# Side-chain swaps in a minibinder against a clostridial DGC domain protein

The target was a DGC domain protein from Clostridia, and the sequence used may represent a single domain of it.

Target sequence: MKNYEKIAVTPCAGIGQIFGVITREAAYKLVEELYPDNTVLVCLPALATGVQEDIEFINDYPVLVLNGCKDRCATKAVVDKGGKVDFEVYLPDVLREEKLSLAGEKRSRPGERSRKAIDALADKAEKIIEENIKVREKAV

Its binding site consisted largely of loops and was rich in lysine and arginine. The starting design was a helical minibinder of 78 residues.

Starting sequence: SDEKLKALISKIASDEEDREFFEKQVKEIAKDYGLDPEEVIRIVVKYAEEQNIDPEEAAYYFPVIMEDPEEYRHLFLN

Backbone model:
């Protein structure tokens, strides 16, 4: 078991399909609510264009990608920029495992089915993060 | 018919649990978009072939297909 101080959460975060919206919202939940001290958020457009901060994130920390669809854009961007993908959560697999539907959902105004998918995706990623981050001694 | 639908689905998914879930998805999509379930299966199978993914995964793309009707119009043609 590896114990990391931080994990680089890397959603595909596309805006053209509901899948990218779901990965982005799951990443916000992970980084802002669940693990604010043990994650950094990678911006895929910034990474793809070589922004130094995002390049450093994928080199300094293990990378957890959230891929929304078969194109796996987050994985491609990380590899193209010389990084290694340490963990993946693949949204279609989560949807199948949890028997969730996205019928009727819209990319610009996601509804309740999207919320359930966001939560399920975040739950799967949470298990990965929890198993791999350092347990810090807390002040009493 | 429900029996014809089940026969089509059995050609797509071999595992009983996967068949039951896929059937539920197809009926749900058909209801939500005002399509016949058989039409949904034809669209899903055609999309799966185009994208080189299995039909069960392709079913999740129905919202994507319906949001870009000009790009995907060919999926609705016989």
């Amino acid at each position: 078991m590896k114990n990391y101080e931080k994990i680089a959460v890397t959603p595909c975060a596309g805006i053209g399909q509901i899948f990218g919206v779901i990965t982005r919202e799951a990443a916000y939940k992970l980084v802002e609510e669940l693990y604010p001290d043990n994650t950094v958020l990678v911006c895929l457009p910034a990474l793809a264009t070589g922004v130094q901060e995002d390049i450093e994130f994928i080199n300094d920390y293990p990378v957890l990608v959230l891929n929304g669809c078969k194109d796996r854009c987050a994985t491609k961007a990380v590899v193209d920029k010389g990084g290694k993908v340490d963990f993946e959560v693949y949204l279609p697999d989560v949807l199948r495992e949890e028997k969730l539907s996205l019928a009727g959902e819209k990319r610009s105004r996601p509804g309740e089915r999207s919320r359930k998918a966001i939560d399920a995706l975040a739950d799967k990623a949470e298990k990965i993060i929890e198993e791999n981050i350092k347990v810090r001694e807390k002040a009493v | 018919s429900d029996e014809k639908l089940k026969a089509l689905i059995s050609k797509i998914a071999s595992d009983e649990e996967d068949r039951e879930f896929f059937e539920k998805q197809v009926k749900e999509i058909a209801k939500d978009y005002g399509l016949d379930p058989e039409e949904v299966i034809r669209i899903v199978v055609k999309y799966a072939e185009e994208q080189n993914i299995d039909p069960e995964e392709a079913a999740y793309y129905f919202p994507v297909i319906m949001e870009d009707p000009e790009e995907y119009r060919h999926l609705f043609l016989n």

Binder helix 4 lay against target F19, Y90, P92, L95 and L102, while helix 2 followed the target loop from K99 to G104. Acidic binder side chains paired with target R96, K99, R107 and R113. All structures and outcomes here were computed rather than measured, and real binding may differ.

Each step was built on, and compared with, the best design so far, called the incumbent. Swaps always refer to binder residues.

## 1. P63M/V64M

Where P63M/V64M was made, predicted affinity fell sharply. In helix 4, binder P63 had rested on target L102, and V64 on target Q17 and F19. The variant could not be placed reliably on the target. Long methionines may have crowded this surface, but neither swap was isolated.

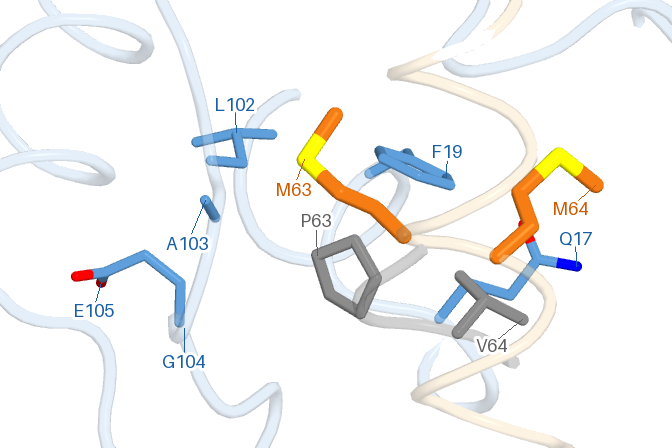
P63M/V64M near target Q17, F19 and L102, with old side chains in gray, new ones in orange and target residues in blue. Here and below, any dashes link polar atoms that lie close in one sampled model; the text goes by what most predictions agree on, which may be fewer bonds.

## 2. Y60R

For Y60R, the predicted outcome was a loss of affinity. The helix 4 tyrosine had contacted target F19 and L95 and hydrogen-bonded to the target backbone at L95, R96 and L100. Arginine lay against target L95 and R96, bringing two positive charges together. Repulsion and loss of the ring probably outweighed a new salt bridge from binder E56 to target R96.

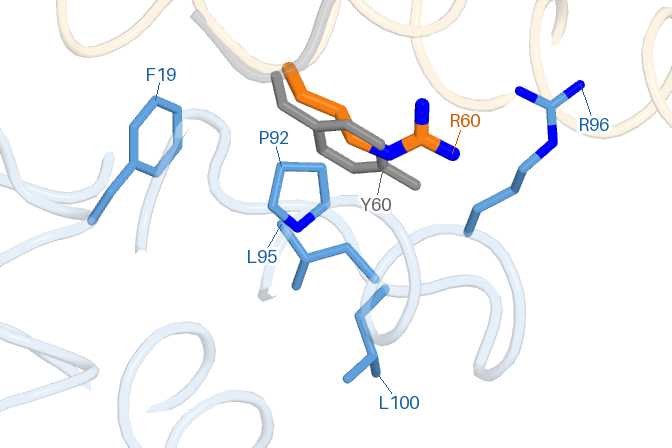
Y60R among target F19, L95, R96 and L100.

## 3. Q51N

The binder with Q51N was predicted to outbind the incumbent and replaced it. In helix 3, glutamine had only leaned on target K70, whereas asparagine also hydrogen-bonded to it. The shorter amide apparently met the lysine at a better distance. Binder Y61 gained packing against that lysine, although Y60 lost target F19 and binder D68 lost its salt bridge to target R107.

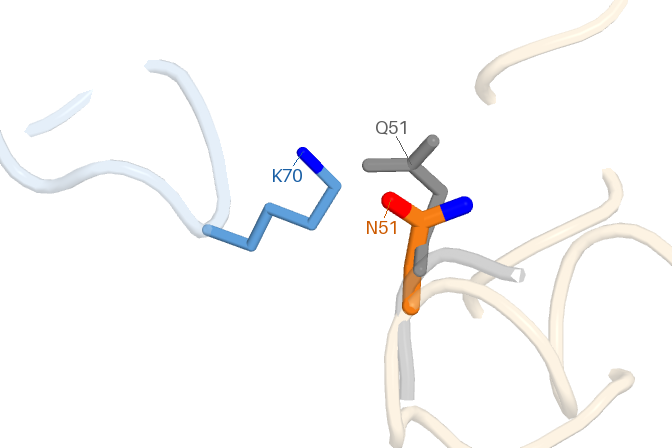
Q51N beside target K70.

## 4. E57L/Y60L

With E57L/Y60L, modelled affinity dropped steeply. In helix 4, binder L57 kept target P92 but lost glutamate's hydrogen bond and packing with target Y90. Binder L60 touched target P92 and L95 without tyrosine's backbone hydrogen bonds. The salt bridge from binder D54 to target R96 also disappeared. The cost could not be divided between the swaps.

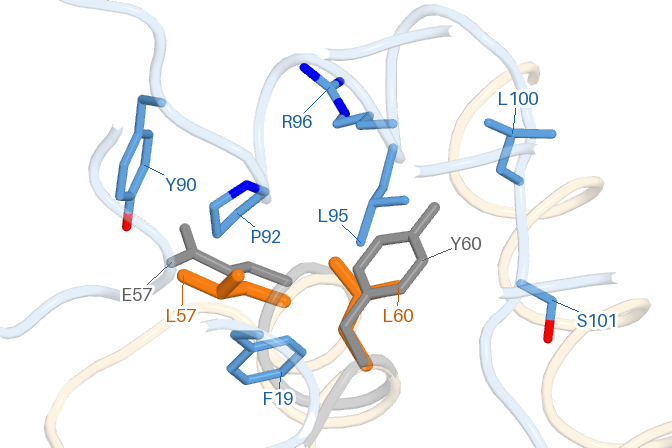
E57L/Y60L near target Y90, P92, L95 and R96.

## 5. D54F/Y61L

The computed result for D54F/Y61L was a large loss of affinity. Binder loop residue D54 had paired with target R96, while binder Y61 had contacted target F19, C69 and K70 and hydrogen-bonded to that lysine's backbone. No dependable binding arrangement emerged. Removing the charge, the aromatic side chain or both could have been responsible.

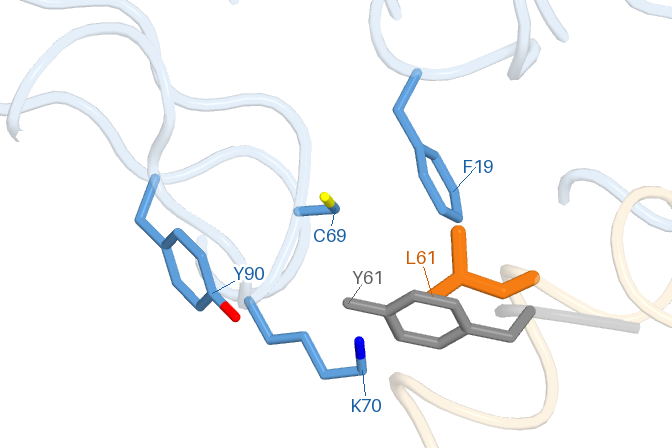
Y61L laid onto the earlier design's pose, with target F19, C69, K70 and Y90.

## 6. K4R

The binder with K4R was expected to match the incumbent, which stayed. Neither side chain at this helix 1 position made lasting contact with the target.

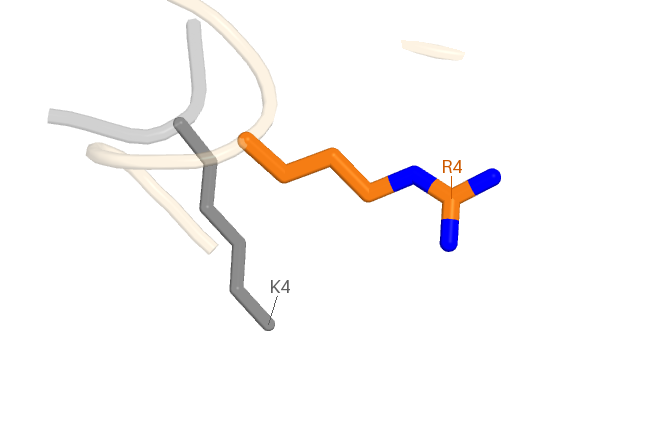
K4R, with no target residue near enough to draw.

## 7. Y60F

Where Y60F was made, predicted affinity climbed, and the swap was kept. Phenylalanine gave up tyrosine's backbone hydrogen bonds but extended its packing from target L95 to P92 and R96. Binder E17 regained a salt bridge to target K99, while binder Y61 lost packing against target K70. The ring therefore seemed more valuable than the hydroxyl, whose bonds may not have repaid the cost of leaving water.

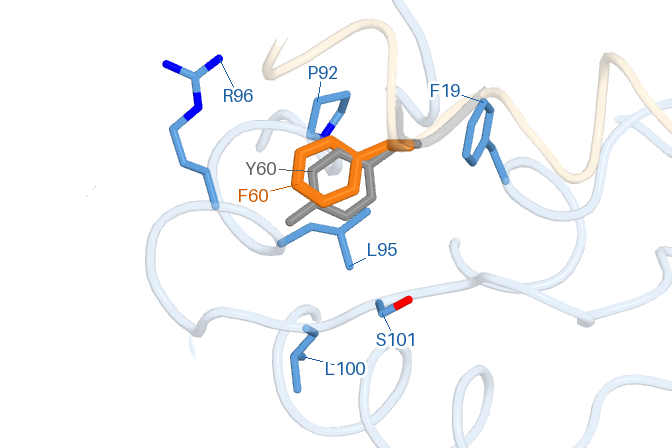
Y60F among target F19, P92, L95 and R96.

## 8. I29L/V64Y

For I29L/V64Y, the prediction was a large loss of affinity. Binder I29 in helix 2 had grazed target A103, whereas leucine found no stable partner. At binder position 64, tyrosine kept target Q17 but lost F19. Helix 2 also lost polar links to target K99, G104 and R113. The bulky ring may have displaced the binder, though I29L could have contributed.

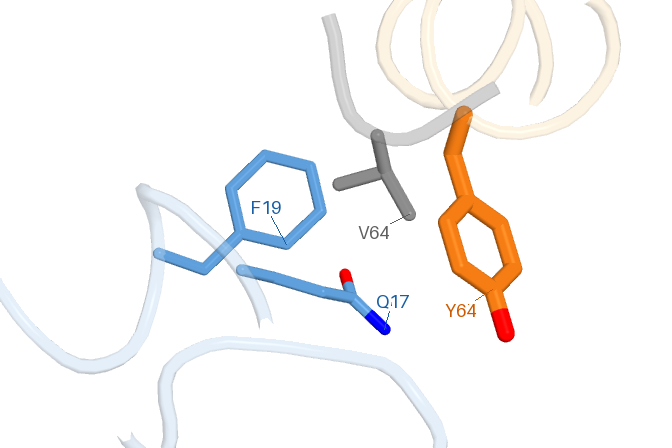
V64Y beside target Q17 and F19.

## 9. A13I/D32Q

The binder with A13I/D32Q outbound the incumbent in the prediction, and both swaps were carried forward. Binder loop position 13 had no persistent target contact before or after. In helix 2, D32Q exchanged a salt bridge to target R113 for packing against target A103 and G104, and binder F21 traded target L100 for R96. A neutral residue may suit that uncharged stretch of loop, but neither swap could be credited alone.

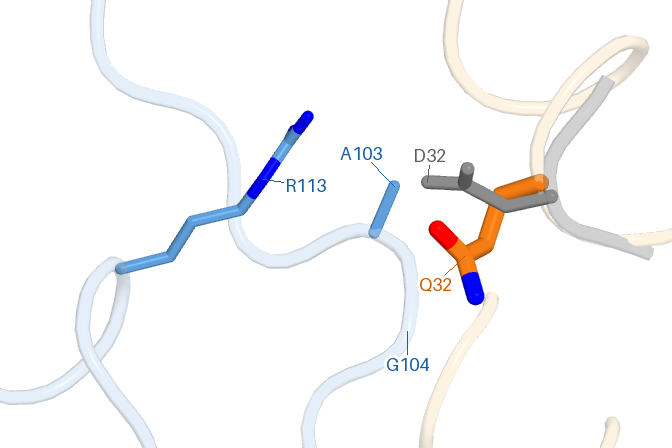
D32Q with target A103, G104 and R113.

## 10. E17Y/E67W

With E17Y/E67W, computed affinity fell sharply. Binder E17 had formed a salt bridge with target K99. Binder E67 had lain along target K106 and R107, hydrogen-bonding to the latter's backbone. The variant's placement was uncertain, plausibly because bulky aromatics had replaced two acids facing basic loop residues.

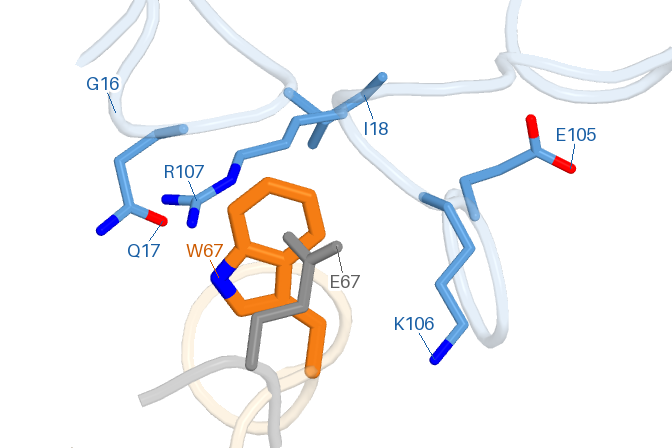
E67W near target Q17, K106 and R107.

## 11. Q32A

The predicted outcome for Q32A was essentially unchanged affinity, and glutamine stayed. Alanine retained target A103 but lost G104, suggesting that the glutamine amide was not essential.

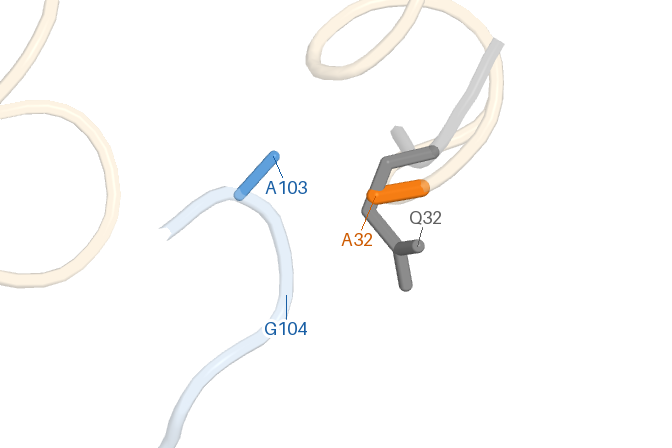
Q32A beside target A103 and G104.

## 12. I29N

The binder with I29N was modelled as level with the incumbent and was not adopted. Both side chains only brushed target A103, which may explain why a polar replacement was tolerated.

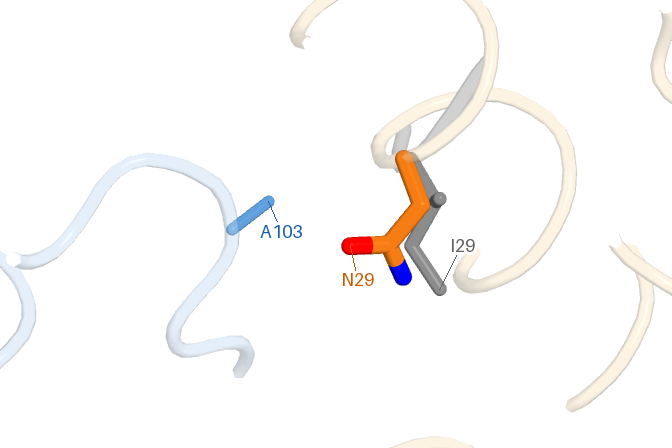
I29N near target A103.

## 13. I43V

Where I43V was made, predicted affinity was preserved, and the incumbent stood. Neither residue at this helix 3 position engaged the target consistently.

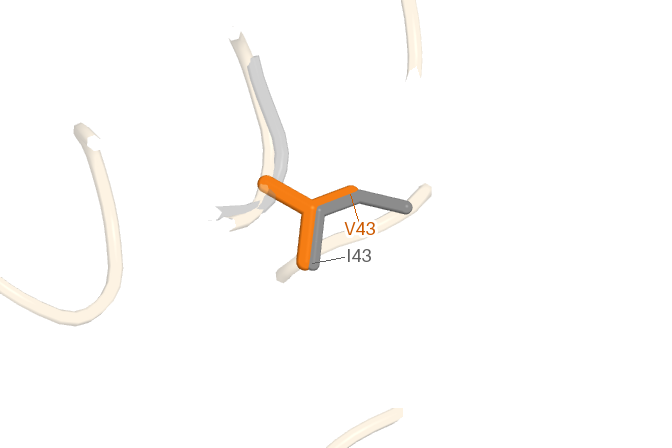
I43V, with no target residue in drawing range.

## 14. K24R

For K24R, the computed outcome was no appreciable change in affinity, so lysine remained. In helix 2, it had scarcely reached target K99, whereas arginine hydrogen-bonded to that residue's backbone. Other contacts also formed, including a salt bridge from binder E56 to target R96. The contacts did not explain the lack of benefit.

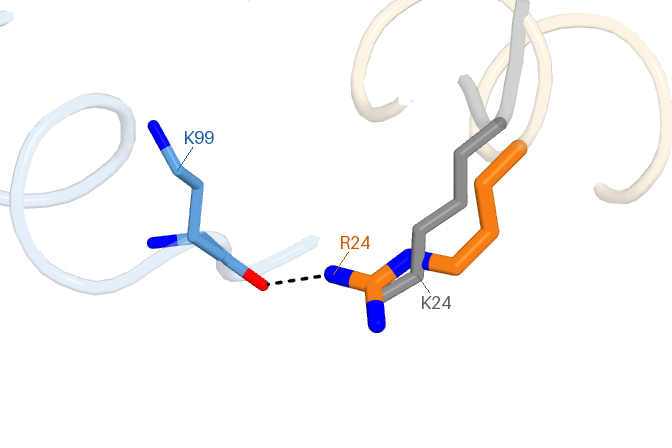
K24R beside target K99.

## 15. N51W

The binder with N51W was predicted to underperform the incumbent. Tryptophan still lay against target K70 but lacked asparagine's hydrogen bond. Glutamine had lacked it too, supporting the inference that this bond mattered more than bulk.

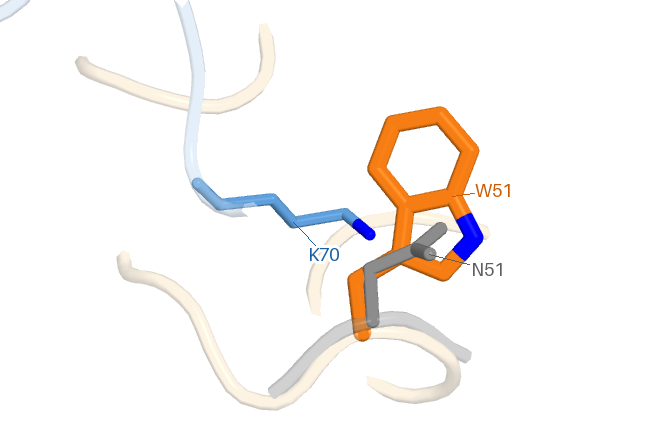
N51W beside target K70.

## 16. K6R

With K6R, expected affinity held steady, and the swap was dropped. It conserved the charge at a helix 1 position where neither residue had a regular target partner.

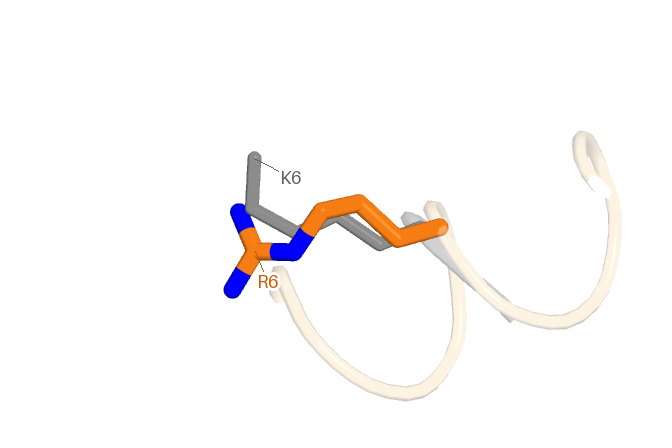
K6R, with no target residue close enough to show.

## 17. V44A/E56L

The prediction for V44A/E56L was little change in affinity, leaving the incumbent in place. Binder position 44 in helix 3 stayed out of the interface. In helix 4, leucine rested against target R96, which glutamate had only skimmed. Neighbouring changes may have balanced out: binder D18 and Y47 gained target R96 and K70, respectively, while binder F21 and I53 lost them.

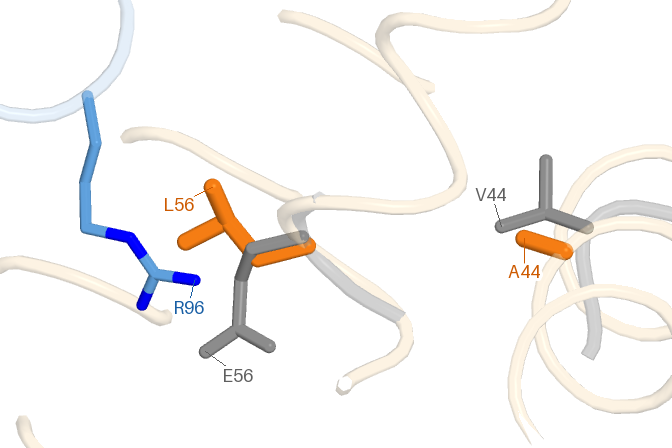
V44A/E56L with target R96.

## 18. E56L

The binder with E56L alone was predicted to match the incumbent and was not kept. Leucine again contacted target R96 as binder F21 lost it, suggesting an even exchange. By comparison with the previous step, V44A also appeared neutral.

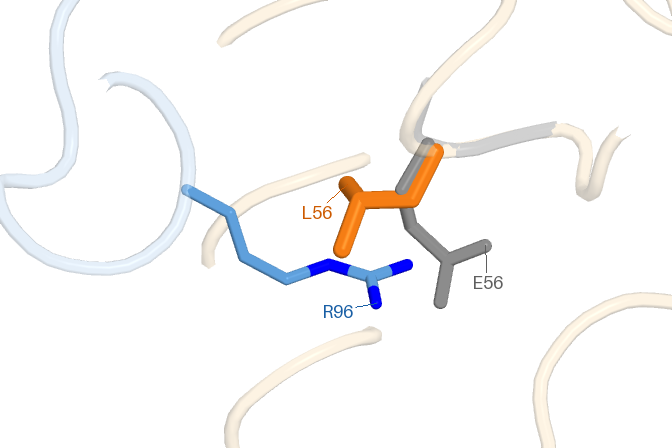
E56L beside target R96.

## Final design and target preferences

The best design carried A13I/D32Q/Q51N/Y60F. It was predicted to bind far better than the starting design, and its interface was modelled with confidence.

Final sequence: SDEKLKALISKIISDEEDREFFEKQVKEIAKQYGLDPEEVIRIVVKYAEENNIDPEEAAFYFPVIMEDPEEYRHLFLN

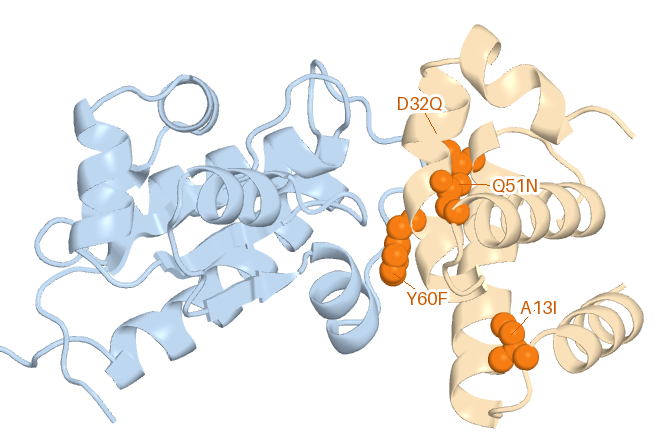
The final complex, with the target in pale blue, the binder in pale orange and side chains that differ from the start as orange spheres.

The predictions favored a nonpolar centre on binder helix 4. Position 60 did best with phenylalanine, set against target F19, P92, L95 and R96. Beside it, binder Y61 covered target F19, C69 and K70, while the compact P63 and V64 met target L102, Q17 and F19. At binder position 51, they favored a short amide able to hydrogen-bond to target K70. At position 32, neutral glutamine and alanine served about equally.

Around this centre, the favored binder kept F21 and Y33 against the target's K99 and G104. It also kept the acids E17, E28, D54, E57 and E67, facing target K99, R113, R96, Y90 and R107, respectively. Support for these residues, and for binder positions 61, 63 and 64, came only from contacts or paired swaps.

Single swaps at or beyond the interface edge brought no predicted gain. The predictions argued against a positive charge at binder position 60 and tryptophan at 51. With less certainty about individual positions, they also disfavored enlarging 63 and 64, trading the central aromatics for leucine, and replacing the acids at 17, 54, 57 and 67 with hydrophobic side chains.